Engineer: The target is a HicB family protein from Legionella, possibly just one domain of it: MKDMLKYKGYHGSIHLDEDDLILFGKVEFVKALINYEGESAVELKKAFEEAVDDYLLMCEKENINPEKPFKGTFNVRVGESLHEKAAIAAIDRGIKLNEFVRQAIEHELRA

The starting binder is a nanobody: QVQLVESGGGLVQPGRSLRLSCAASGYISRSSIIAWYRQAPGKQRELVASISYGGSADYADSVKGRFTISRDNGKNTVYLQMNSLKPEDTAVYYCNVIHYDYWGQGTQVTVSS

This is the structural model for those sequences.
């Protein structure tokens, strides 16, 4: 698993700029660009947390619901053949297609 | 995903001016450094100018004194004022956030004698 910073339910990436010898990153899984940088791991973590707090403060001031990185839904394109096979398999098991896909994802993540 | 959209390019005679705009769709944090780049046919993309959230600017030597980058944080827009244009300035101009990949389609600037 790739190392990430975590704060208030947000996940932040970590990268090195080799030319300037500075650490940088952004909050992942959101549309907003919430970025941060630091000269050390300690500074980077502080900058990440401040960037998240600044974003949340802006949302509060503007009466905007903050973006949540994981809402539990997403869209995929699986092609016609796989769609048909999954739908039939779900019927055969007595479950809805959404539940079939959820179980498949859960199974893949346990492997 | 935040998108950066470039505009303001065109065909102009040498010595004339153009003002490019880079408009962002969505939130961009105070740590962002936004830069203009350009790419002429057959050449590598090169940094032209950059600006911090607070307005601190930096320029490539080839454009220093002729181009001015500015930033309006209230409008979420970065501008490139290009004065005394030369044929060598002909390129597609892109804006981006330094360290990240928010490349748009760019805007064509053609300086033709």
């Amino acid at each position: 698993m790739k190392d990430m910073l975590k704060y208030k339910g947000y996940h932040g990436s970590i990268h090195l700029d080799e030319d300037d010898l500075i650490l940088f990153g952004k909050v992942e899984f959101v549309k907003a660009l919430i970025n941060y940088e630091g000269e050390s791991a300690v500074e980077l973590k502080k900058a990440f947390e401040e960037a998240v707090d600044d974003y949340l403060l802006m949302c509060e001031k503007e009466n905007i619901n903050p973006e949540k990185p994981f809402k539990g839904t997403f869209n995929v394109r699986v092609g016609e053949s796989l769609h048909e096979k999954a739908a039939i398999a779900a019927i055969d098991r007595g479950i809805k297609l959404n539940e079939f896909v959820r179980q498949a994802i859960e199974h893949e993540l346990r492997a | 995903q935040v998108q950066l959209v470039e505009s303001g390019g065109g065909l102009v005679q040498p010595g004339r001016s153009l003002r490019l705009s880079c408009a962002a769709s969505g939130y961009i944090s105070r740590s962002s450094i936004i830069a203009w780049y350009r790419q002429a046919p057959g050449k590598q993309r090169e940094l032209v100018a950059s600006i911090s959230y607070g307005g601190s600017a930096d320029y490539a030597d080839s454009v220093k004194g002729r181009f001015t980058i500015s930033r309006d944080n209230g409008k979420n827009t970065v501008y490139l004022q290009m004065n005394s244009l030369k044929p060598e300035d002909t390129a597609v101009y892109y804006c981006n956030v330094i360290h990240y990949d928010y490349w748009g389609q760019g805007t064509q600037v053609t300086v033709s004698s």

How does it sit?

Analyst: Every pose and outcome here is computed by structure prediction, and none is measured. Numbering is sequential along each chain, with no antibody scheme. The binder's CDR1 runs alongside target residues L33 to N35, held by backbone hydrogen bonds, while its R30 forms a salt bridge with the target's helical D54. CDR3 covers the target's L33 and nearby strands, and framework residue V2 meets target K31 and A32.

Engineer: What does the replacement I28K do in CDR1?

Analyst: It is a large predicted loss. The binder's I28 rests against target L33, and with lysine the model finds no reliable pose. A charged side chain is probably a poor partner for that leucine.

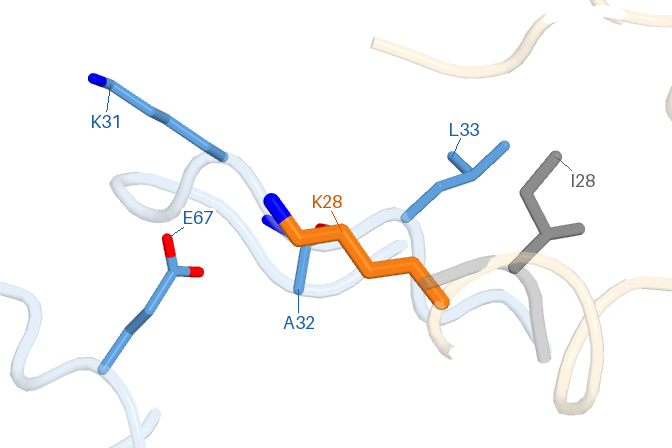
I28K near target K31, A32 and L33, with the old side chain gray, the new one orange and target residues blue. The close-ups each come from a single predicted structure, whose polar contacts are dashed; the description keeps to bonds found in a majority of the models.

Engineer: And Y27D, next door?

Analyst: That candidate is much less likely to bind, by the model. The binder's Y27 lies against target A32, I34, Y55 and M58, and its backbone hydrogen-bonds to that of target L33. Aspartate leaves the placement uncertain, plausibly because it is too short and too charged for this largely hydrophobic patch.

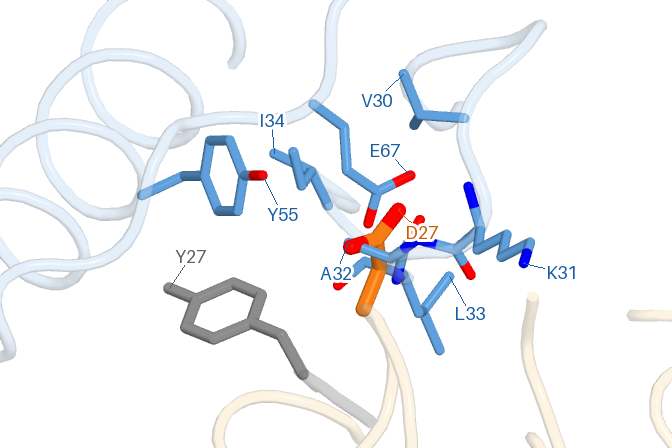
Y27D, overlaid on the earlier pose, near target A32, I34 and Y55.

Engineer: What about Y27F together with S31D?

Analyst: The pair is computed to be strongly unfavorable, with no dependable pose. Phenylalanine keeps the ring at binder position 27 but drops the hydroxyl. Aspartate brings a charge to position 31, where serine touches and hydrogen-bonds to target N35. Either could be responsible.

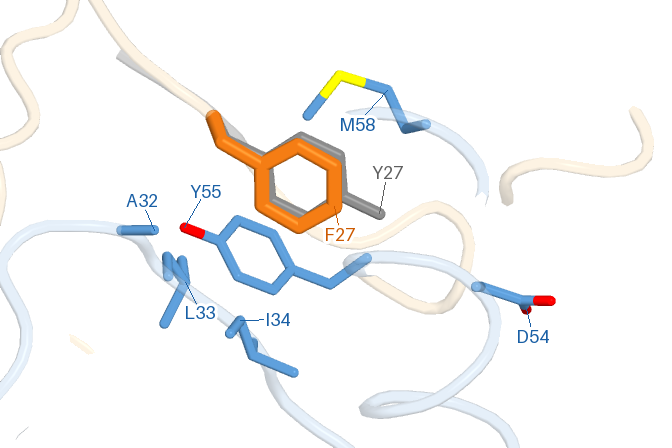
Y27F near target A32, I34, Y55 and M58.

Engineer: How does S32I fare in CDR1?

Analyst: It is predicted to be very harmful. The binder's S32 only grazes target N35, so lost contacts hardly explain why the isoleucine candidate has no settled pose. A branched side chain may crowd the site or reshape the loop.

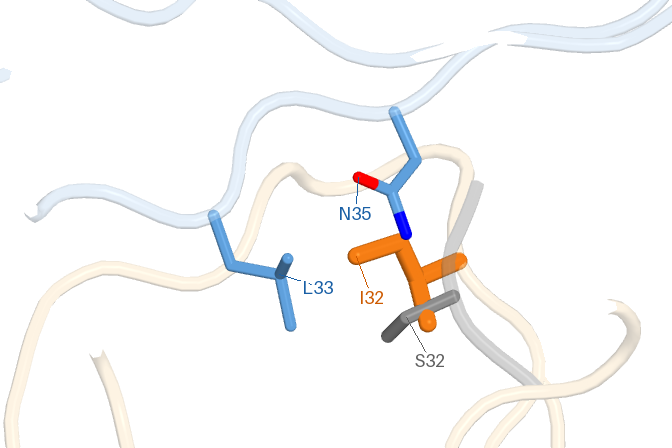
S32I near target L33 and N35.

Engineer: What happens with V97Y in CDR3?

Analyst: The predicted loss is large. The binder's V97 sits against target L33, as do its I28 and Y102. Tyrosine yields no convincing pose, which suggests that the space around this leucine suits a compact side chain at position 97.

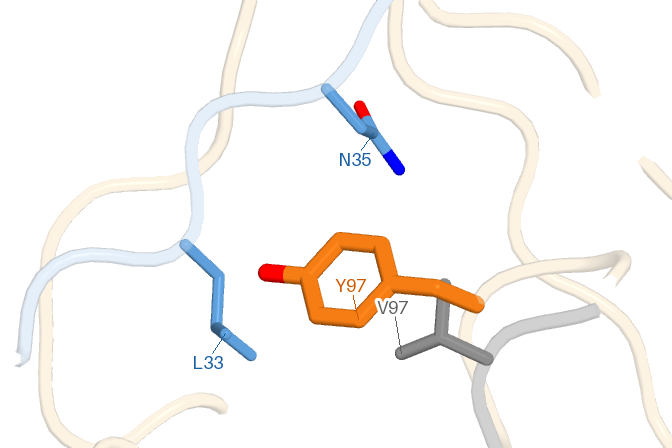
V97Y near target L33 and N35.

Engineer: And Y100H, in the same loop?

Analyst: It is predicted to be harmless, though no gain, so the starting design stays. The binder's Y100 lies against target G25, K26 and N35 and hydrogen-bonds to the G25 backbone. Histidine touches target L33 instead. The binder also loses R30's salt bridge and S31's packing against target N35. The contacts don't explain why this costs so little.

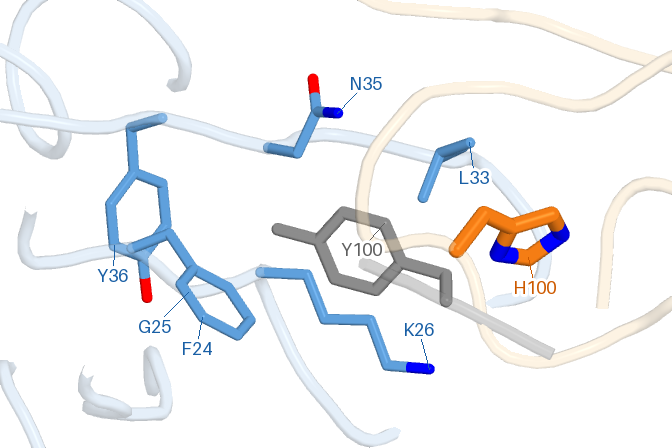
Y100H near target G25, K26, L33 and N35.

Engineer: What does S29L with H99L give?

Analyst: A candidate far less likely to bind, by the model, and one it cannot place with confidence. The binder's S29 hydrogen-bonds to target N35, while its H99 hydrogen-bonds to target D17 and leans on F24. Leucine side chains cannot make such bonds, which may matter at either position or both.

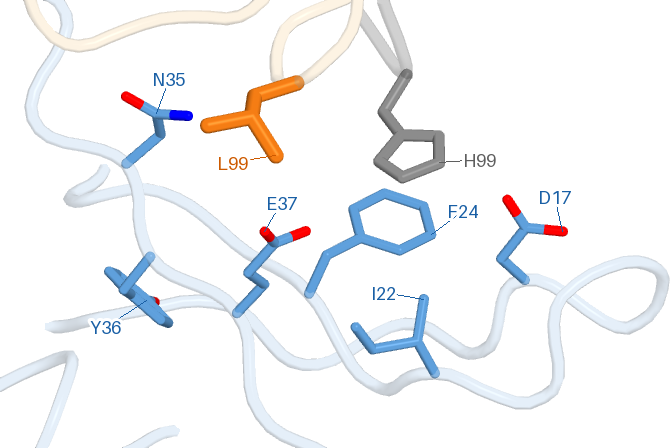
H99L, overlaid on the earlier pose, near target D17, F24 and E37.

Engineer: What about S29H alone?

Analyst: That is computed to be favorable, and it becomes the best design so far. Histidine keeps serine's hydrogen bonds to the backbone of target L33 and N35, and its contact with I34. It gives up the bond to the N35 side chain but reaches the target's helix, resting against A51 and D54 and hydrogen-bonding to D54. The binder's Y100 also picks up target L33. The likely advantage is a polar ring long enough to link the target's strand and helix.

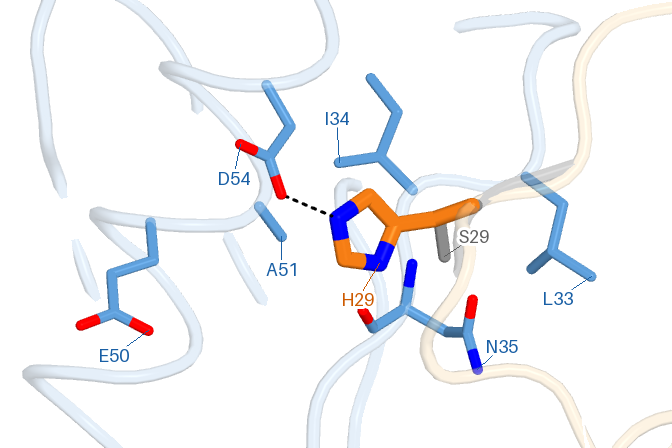
S29H near target I34, N35, A51 and D54.

Engineer: With H29 in place, what do S32A and H99R do?

Analyst: Together they are a predicted gain, making this the best design so far. At binder position 99, arginine keeps the contact with target F24 and replaces histidine's hydrogen bond to D17 with salt bridges to target D17, D20 and E37. Alanine at binder position 32 just brushes target N35, as serine does, while the binder's S31 trades packing on N35 for another hydrogen bond. A long, positive side chain suits that acidic cluster, but the pair shares the credit.

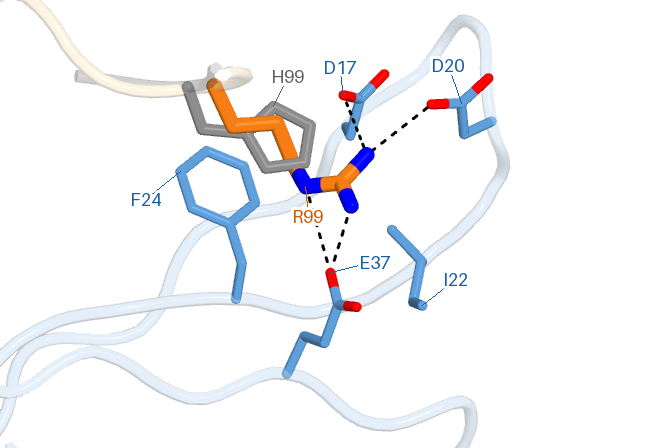
H99R near target D17, D20, F24 and E37.

Engineer: From there, how does the binder's A32K fare?

Analyst: It is computed to be strongly unfavorable. Alanine has little contact with target N35 to lose, yet lysine leaves no trustworthy pose. Since isoleucine also fares badly here, size looks like the common problem.

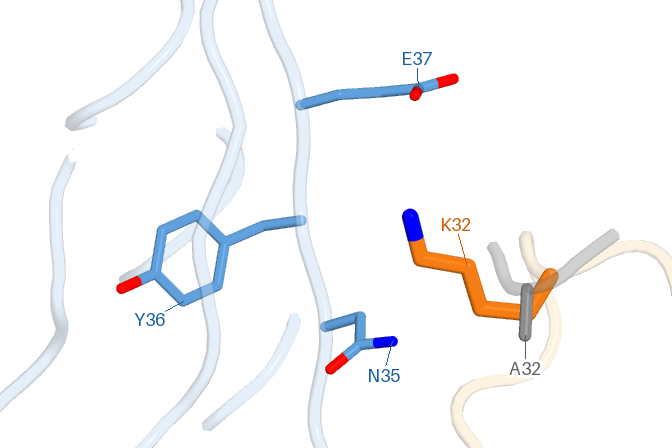
A32K near target N35, Y36 and E37.

Engineer: What does Y27D do in this background?

Analyst: Again it is a large predicted loss, with the pose unresolved. The binder's H29 and R99 apparently cannot make up for removing the ring that covers target A32, I34, Y55 and M58.

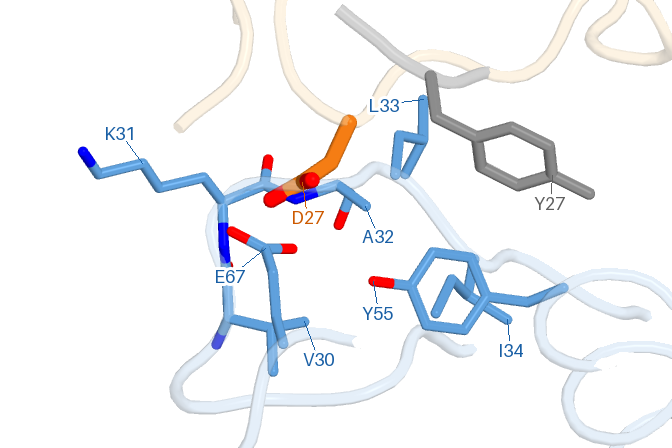
Y27D, overlaid on the earlier pose, near target A32, L33, I34 and Y55.

Engineer: And H29W combined with R99G?

Analyst: The combination is predicted to be very harmful, and no clear pose emerges. Glycine removes the side chain that pairs with target D17, D20 and E37. Tryptophan may be too bulky where histidine fits against target I34, A51 and D54. Their effects cannot be separated.

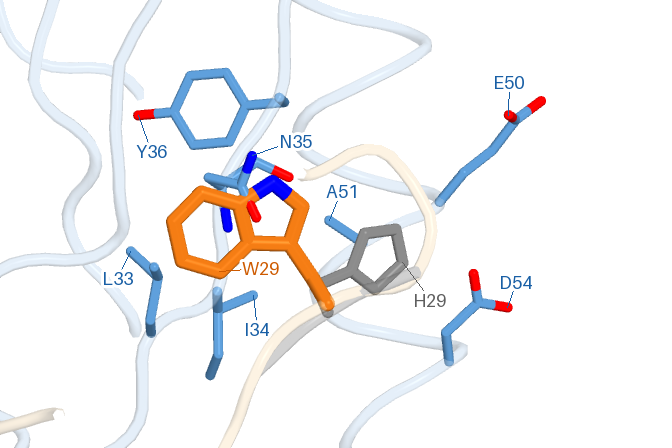
H29W, overlaid on the earlier pose, near target I34, A51 and D54.

Engineer: What if H29S and A32S restore the binder's original serines?

Analyst: That candidate is less likely to bind, by the model, so H29 and A32 stay. Serine at binder position 29 regains its bond to the target's N35 side chain but loses target A51 and D54. Position 32 skims target N35 either way. The lost reach to the helix is the likelier cause, given the predicted gain from S29H alone.

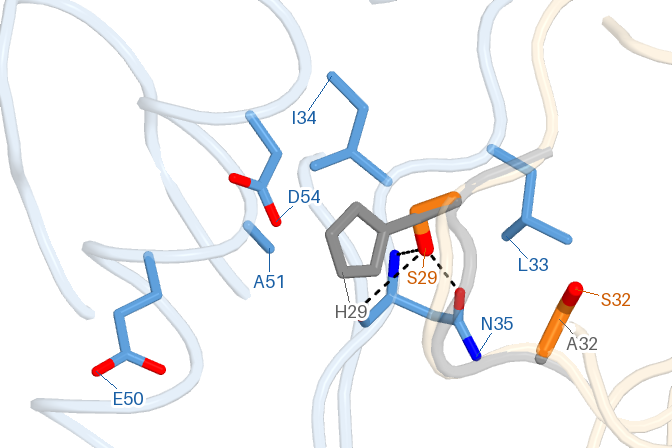
H29S and A32S, with target I34, N35, A51 and D54 drawn.

Engineer: How about Y27S?

Analyst: It is computed to be strongly unfavorable, leaving the binder without a firm placement. Serine is uncharged but cannot span the target patch from A32 and I34 to Y55 and M58. Charge alone therefore seems unlikely to explain the aspartate results, and the missing bulk probably matters too.

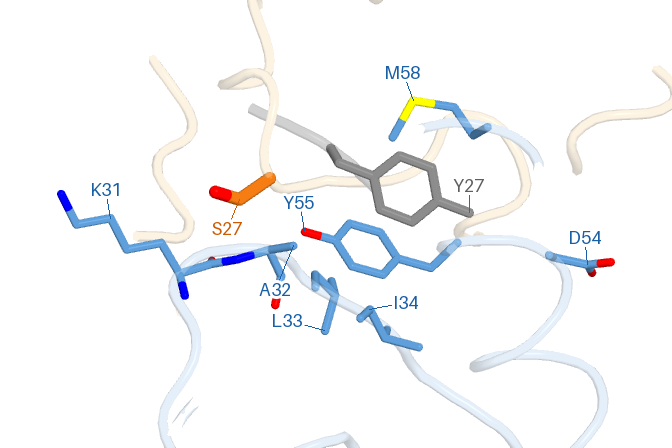
Y27S, overlaid on the earlier pose, near target A32, I34, Y55 and M58.

Engineer: What comes of Y27F with Y100I?

Analyst: A large predicted loss, although this candidate does have a pose. The binder's F27 keeps all of tyrosine's contacts. Its I100 touches only target L33, giving up F24, G25, K26, N35 and the hydrogen bond to the G25 backbone. That points toward position 100, but histidine makes a similar shift harmlessly in the starting design, so the contacts don't settle it. Y27F is not cleared either.

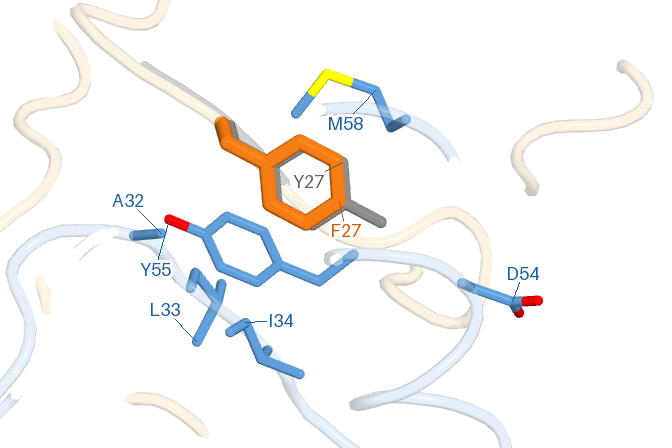
Y27F near target I34, D54, Y55 and M58.

Engineer: And Y27S with Y100I?

Analyst: This pair is far less likely to bind, by the model, and has no credible pose. The binder loses both the ring against target I34, Y55 and M58 and the ring against target F24 to K26. Y27S alone is already a large predicted loss, so this says little about isoleucine.

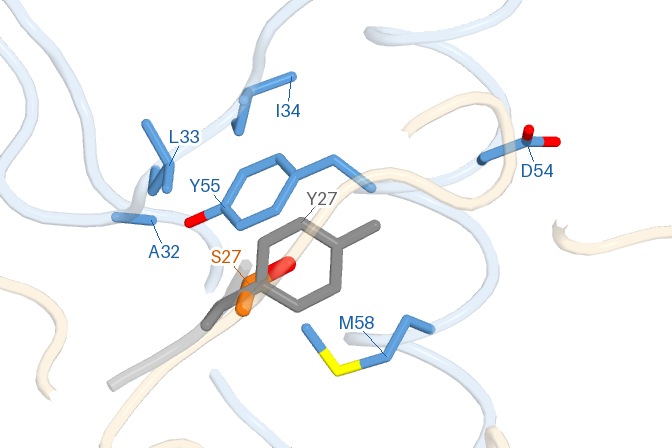
Y27S near target A32, I34, Y55 and M58.

Engineer: Which design is best overall?

Analyst: The one carrying S29H, S32A and H99R. It is much more likely to bind than the starting design, by the model, though confidence in its interface is only moderate.

Its sequence is: QVQLVESGGGLVQPGRSLRLSCAASGYIHRSAIIAWYRQAPGKQRELVASISYGGSADYADSVKGRFTISRDNGKNTVYLQMNSLKPEDTAVYYCNVIRYDYWGQGTQVTVSS

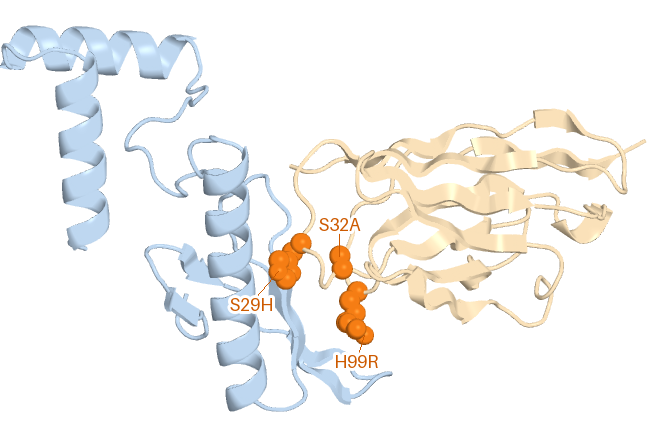
The final complex, with the target pale blue, the binder pale orange and side chains that differ from the start as orange spheres.

Engineer: So what does this target want from a binder?

Analyst: The predictions favor a CDR1 backbone paired with target L33 to N35, and hydrophobic cover on both sides of it. That means tyrosine at binder position 27, against target A32, I34, Y55 and M58, and binder I28, V97 and Y102 around target L33.

They also favor polar partners for the target's acids: binder H29 and R30 at D54, and R99 at D17, D20 and E37, although R99's predicted gain comes only alongside S32A. The binder's S31 hydrogen-bonds to target N35, and position 32 does best small. Position 100 carries tyrosine against target F24 to K26, with histidine tolerated in the starting design.

They disfavor small or acidic residues at binder position 27, lysine at 28, and bulk at 32 or 97. Candidates with leucine or tryptophan at 29, leucine or glycine at 99, aspartate at 31, phenylalanine at 27 or isoleucine at 100 also fare badly, but each of those appears only in combination, so the case against them is less certain.